# An antibody Fv against a sigma factor region 4 protein

A phenylalanine stands where a strand of the target gives way to a loop and then a helix, and the binding site spreads to either side of it. The target is an RNA polymerase sigma factor 70 region 4 type 2 domain-containing protein from Alphaproteobacteria. All structures and binding effects here are a model's informed guesses, not measurements.

Target sequence: MLSALNEFNVRPTDTFKITGSGGVVSIHKTKKDGRVESLRVRANGSFQQATRFDPSQISIIERRELEVGMYASGLSQAEIADLLGISQATVSLDLRKAKKR

Starting antibody: VH: EVQLQESGPSLVKPSQTLSLTCSVTGDSITSDYWSWIRKFPGNKLEYMGYISDDGNTYYHPSLKSRISITRDTSKNQHYLQLSSVTTEDTATYYCANTRKGYWGEGTLVTVSA VL: DIVLTQSPATLSVTPGDSVSLSCRASQSISLYLHWYQQKSHESPRLLIKYVMASMSGIPSRFSGSGSGTDFTLSINSVETEDFGMYFCQQSKSKSLTFGGGTKLEIK

Modelled complex:
Amino acid sequence: MLSALNEFNVRPTDTFKITGSGGVVSIHKTKKDGRVESLRVRANGSFQQATRFDPSQISIIERRELEVGMYASGLSQAEIADLLGISQATVSLDLRKAKKR
Amino acid sequence: EVQLQESGPSLVKPSQTLSLTCSVTGDSITSDYWSWIRKFPGNKLEYMGYISDDGNTYYHPSLKSRISITRDTSKNQHYLQLSSVTTEDTATYYCANTRKGYWGEGTLVTVSA
Amino acid sequence: DIVLTQSPATLSVTPGDSVSLSCRASQSISLYLHWYQQKSHESPRLLIKYVMASMSGIPSRFSGSGSGTDFTLSINSVETEDFGMYFCQQSKSKSLTFGGGTKLEIK
Repeated sequence: MLSALNEFNVRPTDTFKITGSGGVVSIHKTKKDGRVESLRVRANGSFQQATRFDPSQISIIERRELEVGMYASGLSQAEIADLLGISQATVSLDLRKAKKR
Repeated sequence: EVQLQESGPSLVKPSQTLSLTCSVTGDSITSDYWSWIRKFPGNKLEYMGYISDDGNTYYHPSLKSRISITRDTSKNQHYLQLSSVTTEDTATYYCANTRKGYWGEGTLVTVSA
Repeated sequence: DIVLTQSPATLSVTPGDSVSLSCRASQSISLYLHWYQQKSHESPRLLIKYVMASMSGIPSRFSGSGSGTDFTLSINSVETEDFGMYFCQQSKSKSLTFGGGTKLEIK
């Protein structure tokens, strides 16, 4: 966990969040421009996932479709919010707007 | 459990229409999207198109002039028709629901004289 | 079409080894990357959706990472049941495409 934090070059304008559960530590860093870097590590080092999300690469409509797909795949709204660097309330609203179809 | 099964002739002559049926059990075909995908010799997978929950279709542009995907909701089946086939259409054909990861067993269709 | 290039074409390993399979997209596909396993004489099996979301029943030794154009499937401590073909697939476009596959085989 501490070595993962040392590799995260957090700047004063970054927002970040660390959560832990079941021996897995999740770290999310949101840049000022909205880009998100995410890392999940099992404490014993047997598992490591890294993703990045750049909101400039998709439209808001495409973001909502992504959220629908992630939710259907079993991710919680909180996990989706962390991966996309948006609030859980925004995820909830986006999922409701997608249902109008 | 959801199961998909392809059926149809295993041998088709060039210039004819290839016709396949996908029978779905354990789910309604009006509840989701259903796709056709083929695997060529050499392990190349090609997405062919889908039929949506409300019956709208999408076809890959390379097949658009030759492909038709239809359904019969009373039989819970959807169908692939591919016209004017050549030996290059020889492949294993799968029906699938790629959103949930359901695939049929696949059926080999050989196009030869 | 969005081209997915998988490397290496073949990985020869001993059970217990840890491996990484690469998939690269010809343009950004954001997080729209999914992984399949296909064993001989079987249909493709969906392992992971949206880079990292494991499907129900998939062992925890399978994990995915990446974004944009570069993606990795990792298998921590390969088991004998894991040998077979692995395909990546993108869904950013309605014209879904698959990678050419990586064969994982016993050394």

Numbering is sequential along each chain. Antibody residues are marked VH or VL, and all others belong to the target. Each step is made from, and compared with, the best design so far.

## The helix face and the strand beside it

VL Lys49 rests against Ser73, while VL Tyr50 in CDR-L2 covers Leu66, Gly69 and Met70 on the helix. What consequence do VL K49H and Y50D have for binding?

Predicted binding becomes much weaker, with no reliable pose, so both are dropped. A charged aspartate probably suits this nonpolar patch poorly, though the histidine may share the blame.

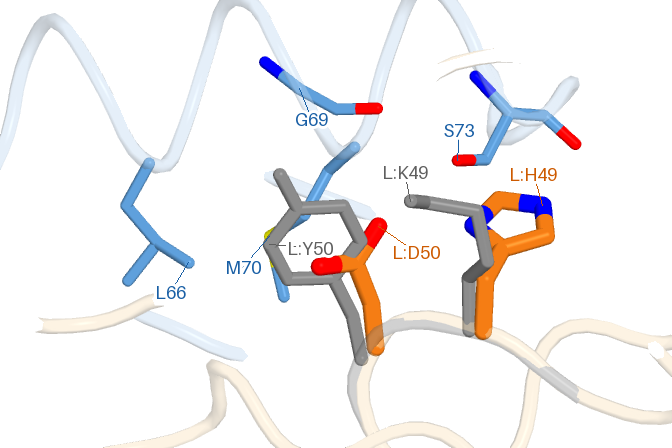
VL K49H and Y50D near Leu66, Gly69, Met70 and Ser73, with old side chains gray, new ones orange and target residues blue. The close-ups each come from a single predicted structure, whose polar contacts are dashed; the text goes by what most predictions agree on, which may be fewer bonds.

VL Tyr32 lies on Leu66 and hydrogen-bonds to the Glu62 backbone, and VL Ala53 touches Leu75. Would VL Y32Q with A53T bind more tightly or more loosely?

More tightly, by prediction, and both mutations are kept. VL Gln32 and Thr53 retain the leucine contacts, although the hydrogen bond and a salt bridge from VL Lys92 to Glu62 disappear. VH Arg99 now meets Ala72 and hydrogen-bonds to Ser73 through the backbone, and VL Leu31 reaches Thr51. The Fv may be settling into a better fit.

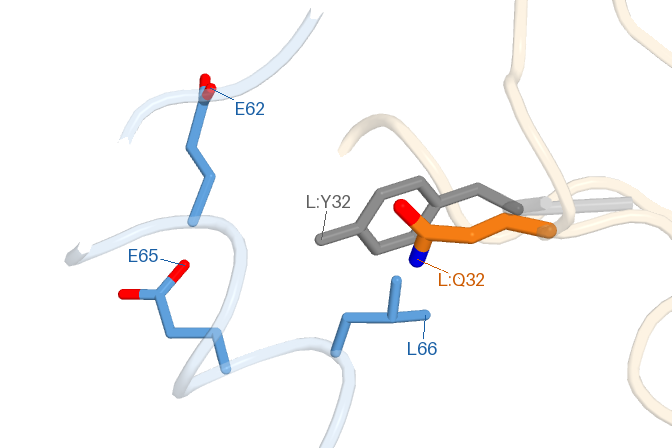
VL Y32Q beside Glu62, Glu65 and Leu66.

VH Arg99 in CDR-H3 has those contacts with Ala72 and Ser73, and VL Leu31 sits on Thr51 and Phe53. Do VH R99Q and VL L31I help or harm?

They harm predicted binding badly and are discarded. No trustworthy pose emerges to show whether the loss of arginine's reach and charge or isoleucine's different branching matters more.

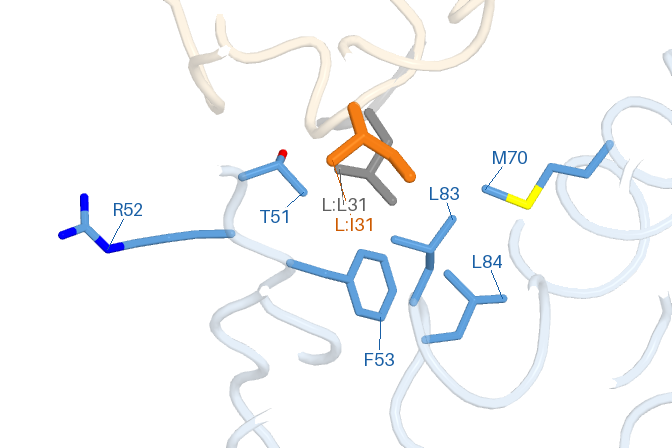
VL L31I near Thr51, Phe53 and Met70.

VL Leu31 still touches Thr51 and Phe53. VL Tyr50 by now spans Leu66, Gly69, Met70 and Leu75, and hydrogen-bonds to the backbone of Gly69 and Met70. What follows from VL L31Y and Y50L?

Computed binding falls sharply, the pose becomes uncertain, and neither stays. Leucine is nonpolar but cannot supply those hydrogen bonds, and tyrosine at VL 31 may be too bulky.

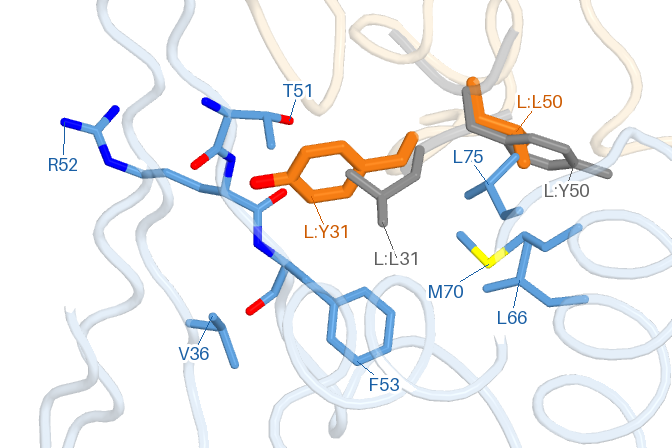
VL L31Y and Y50L among Thr51, Phe53, Leu66 and Met70.

VL Tyr50 holds the helix, and VL Thr53 leans on Leu75. Is the grip tighter or looser with VL Y50D and T53G?

Far looser in the prediction, which finds no settled pose, so both are set aside. Losing a ring and a threonine side chain together plausibly uncovers much of the nonpolar surface.

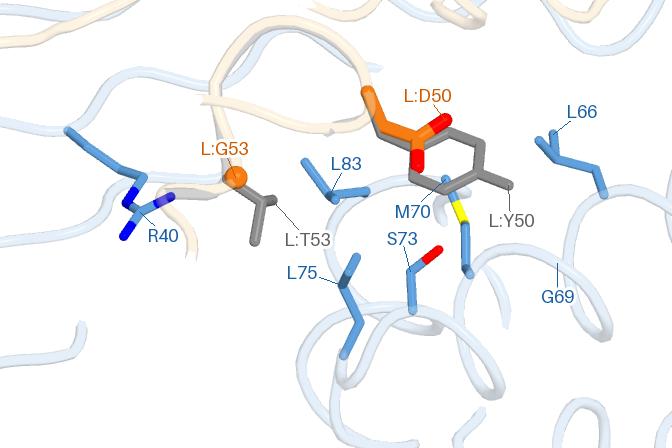
VL Y50D and T53G near Leu66, Met70 and Leu75.

Unlike VL Tyr50 on the helix, VL Lys92 in CDR-L3 only grazes Gln57 and Ile58. Plainly put, do VL Y50V and K92H help or harm?

They do great harm to modelled binding, leaving no dependable pose, and are rejected. Valine is the likelier cause, since it is short, lacks a hydroxyl and replaces the better-connected residue.

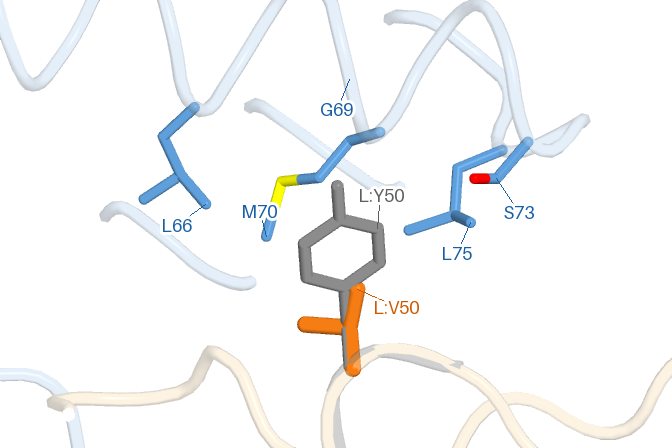
VL Y50V facing Leu66, Gly69 and Met70.

## The loop after Phe53 and the helix end

VL Ser30 in CDR-L1 brushes Phe53, and VL Met55 makes faint contact with Ser73. What do VL S30N and M55A do to binding?

Predicted binding becomes stronger, and both carry forward. VL Asn30 settles against Phe53 and hydrogen-bonds to the Asp54 backbone. VL Ala55 has no lasting contact, and VH Arg99 loses its bond to Ser73. The new contacts suggest that asparagine drives the gain, though it is not tested alone.

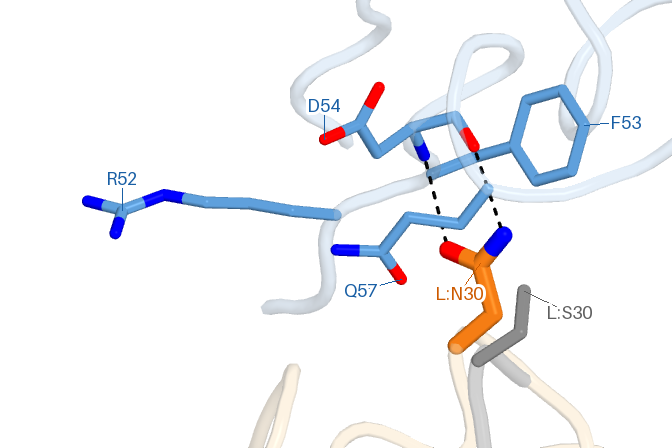
VL S30N beside Phe53, Asp54 and Gln57.

VH Asp32 just skims Ala72, while VL Tyr50 keeps its packing and hydrogen bonds on the helix. Would VH D32E with VL Y50N bind more tightly or more loosely?

Much more loosely, the model suggests, with no credible pose, so neither is retained. Asparagine can form hydrogen bonds, but probably lacks the reach and broad face of tyrosine.

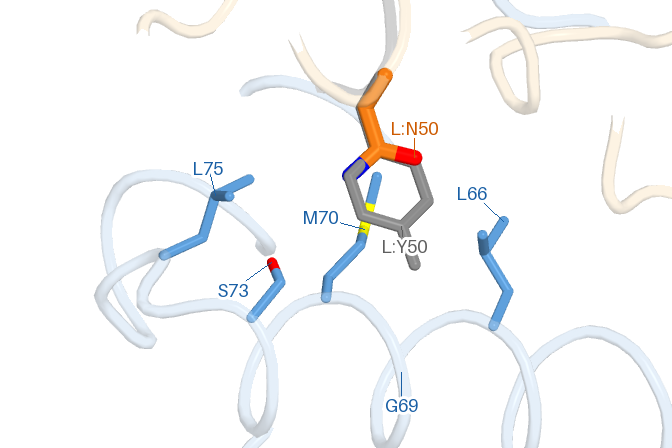
VL Y50N near Leu66, Gly69 and Met70.

VH Asp32 remains at the fringe by Ala72, and VL Asn30 engages Phe53 and the Asp54 backbone. Are VH D32F and VL N30R a help or a harm?

A severe harm to expected binding, and both are dropped. Arginine might seem a natural partner for Asp54, but asparagine's bond is to the backbone, where a long side chain may overshoot. With no firm pose, the phenylalanine cannot be cleared either.

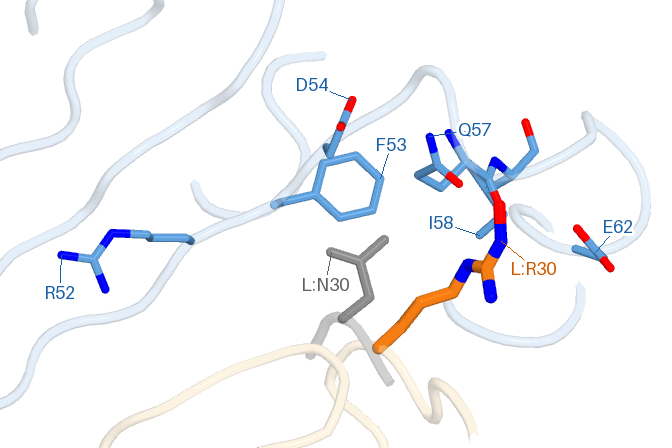
VL N30R near Phe53, Asp54 and Glu62.

VH Arg99 lies against Ala72, and VL Thr53 against Leu75. What is the consequence of VH R99K and VL T53K?

Computed binding becomes much weaker, so both are abandoned. VH Lys99 only brushes Ser73, though VL Lys53 still touches Leu75. VL Lys49 loses its contact with Leu75 and its hydrogen bond to the Ser73 backbone, while VL Tyr50 gains contact with Ser73 but loses its bond to Gly69. A second lysine near VL Lys49 may disturb this corner.

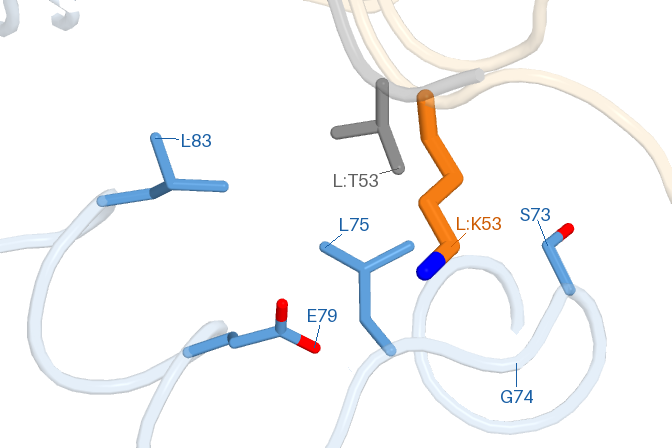
VL T53K beside Ser73, Leu75 and Glu79.

VH Arg99 touches Ala72, and VL Asn30 contacts Phe53 and Asp54. Do VH R99Q and VL N30F make for tighter or looser binding?

Far looser, as modelled, with no convincing pose, and neither is kept. Phenylalanine could in principle stack on Phe53, but its ring cannot hydrogen-bond to the backbone. VH R99Q has also appeared in an earlier losing pair and may contribute.

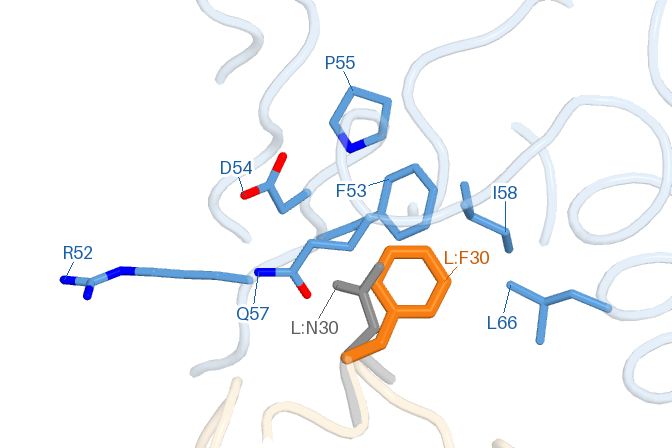
VL N30F near Phe53, Asp54 and Gln57.

Again VH Arg99 sits on Ala72 and VL Thr53 on Leu75. Do VH R99I and VL T53V help or harm?

They harm predicted binding, though more moderately, and are left behind. VH Ile99 touches both Ala72 and Ser73, and VL Val53 keeps Leu75, so the contacts do not explain the decline.

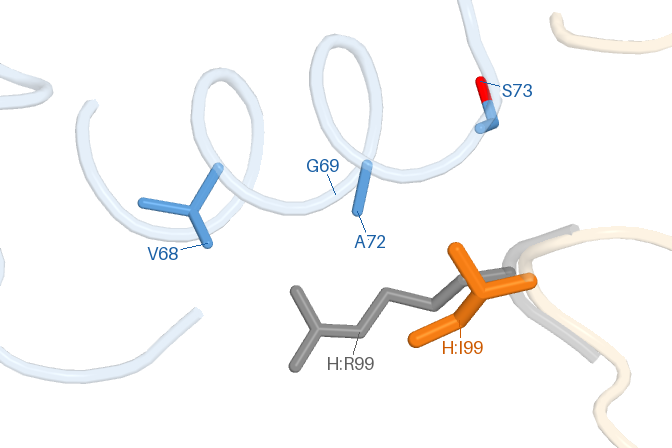
VH R99I beside Gly69, Ala72 and Ser73.

## CDR-L1 and CDR-L2 across the site

VL Gln32 meets Leu66, and VL Thr53 meets Leu75. What happens when VL Q32Y and T53A restore the starting residues?

Predicted binding weakens greatly, so glutamine and threonine stay. Both leucine contacts survive, but VL Asn30 loses its bond to Asp54, VL Leu31 leaves Thr51, and VH Arg99 trades Ala72 for a backbone bond to Ser73. New contacts from VL Met52 to Leu83 and VL Ser65 to Gln49 evidently do not compensate. This pair seems to influence how its neighbours sit.

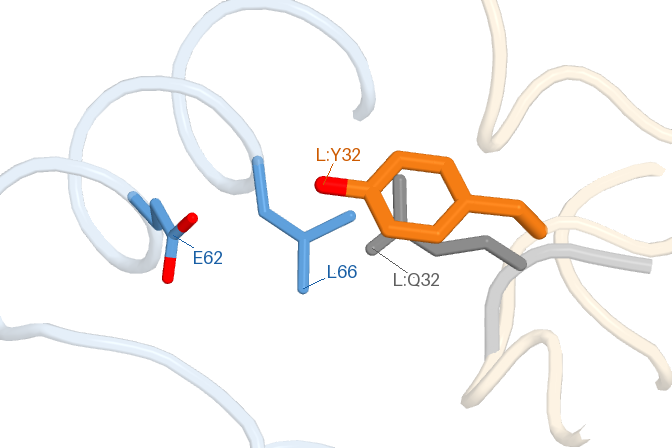
VL Q32Y beside Glu62 and Leu66.

VL Asn30 holds Phe53 and the Asp54 backbone, while VL Val51 rests on Thr51. Would VL N30K with V51G bind more tightly or more loosely?

Much more loosely, by computation, without a reliable pose, and both are discarded. Lysine may be too long to reproduce asparagine's bond, and glycine removes the side chain that meets the strand.

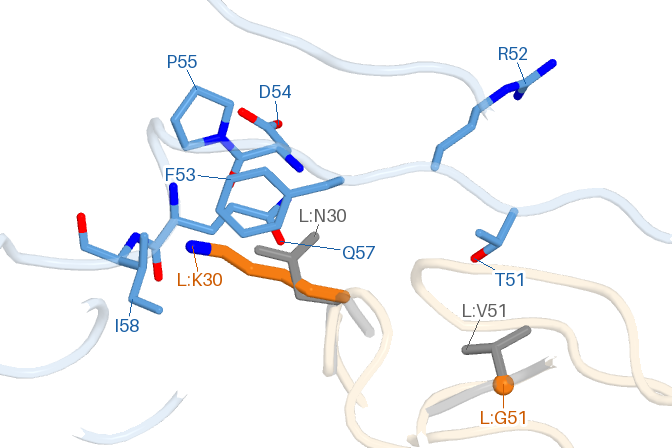
VL N30K and V51G near Thr51, Phe53 and Asp54.

VL Ser28 hydrogen-bonds to Gln57, and VL Leu31 currently touches Thr51, Phe53 and Met70. Do VL S28H and L31I help or harm?

They help predicted binding, and both are kept. VL His28 lies against Gln57 in place of the hydrogen bond, and VL Ile31 retains only Phe53. VL Met52 gains Ser38 and Ala50, while VL Gly64 loses a backbone bond to Gln49. A small shift along the strand may explain the gain. Since isoleucine is tolerated here, VH R99Q looks the likelier culprit in their earlier pairing.

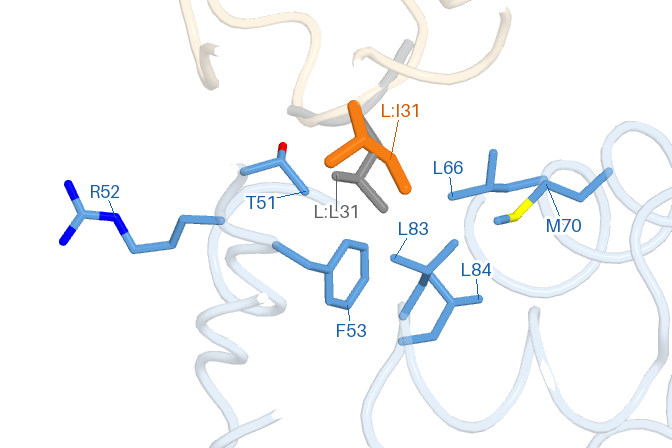
VL L31I near Thr51, Phe53 and Met70.

## The whole interface

The best design overall carries VL S28H, S30N, L31I, Y32Q, A53T and M55A, with VH unchanged. It is predicted to bind far better than the start, with a confidently modelled interface.

Final antibody: VH: EVQLQESGPSLVKPSQTLSLTCSVTGDSITSDYWSWIRKFPGNKLEYMGYISDDGNTYYHPSLKSRISITRDTSKNQHYLQLSSVTTEDTATYYCANTRKGYWGEGTLVTVSA VL: DIVLTQSPATLSVTPGDSVSLSCRASQHINIQLHWYQQKSHESPRLLIKYVMTSASGIPSRFSGSGSGTDFTLSINSVETEDFGMYFCQQSKSKSLTFGGGTKLEIK

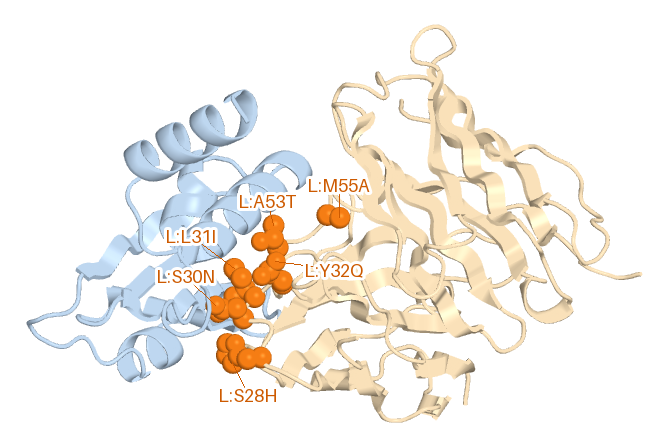
The final complex, with the target pale blue, the binder pale orange and side chains that differ from the start as orange spheres.

The predictions favor an interface carried mostly by VL, although paired mutations leave individual credit uncertain. On the helix, they favor tyrosine at VL 50, whose ring covers Leu66, Gly69 and Met70 while its hydroxyl can reach the backbone. Beside it, VL Lys49 engages Ser73, VL Gln32 and Thr53 meet Leu66 and Leu75, and VH Arg99 touches Ala72.

Around Phe53, they favor a compact hydrogen-bonding amide at VL 30 and a branched nonpolar residue at VL 31, with VL His28 against Gln57. Along the strand, nonpolar VL Val51 and Met52 provide packing, and the small framework residues VL Ser65 and Gly66 hydrogen-bond to the Ala50 backbone. The changes to avoid, judging by these predictions, are smaller or acidic residues at VL 50, long or aromatic ones at VL 30, a return to VL Tyr32 with Ala53, and replacement of VH Arg99.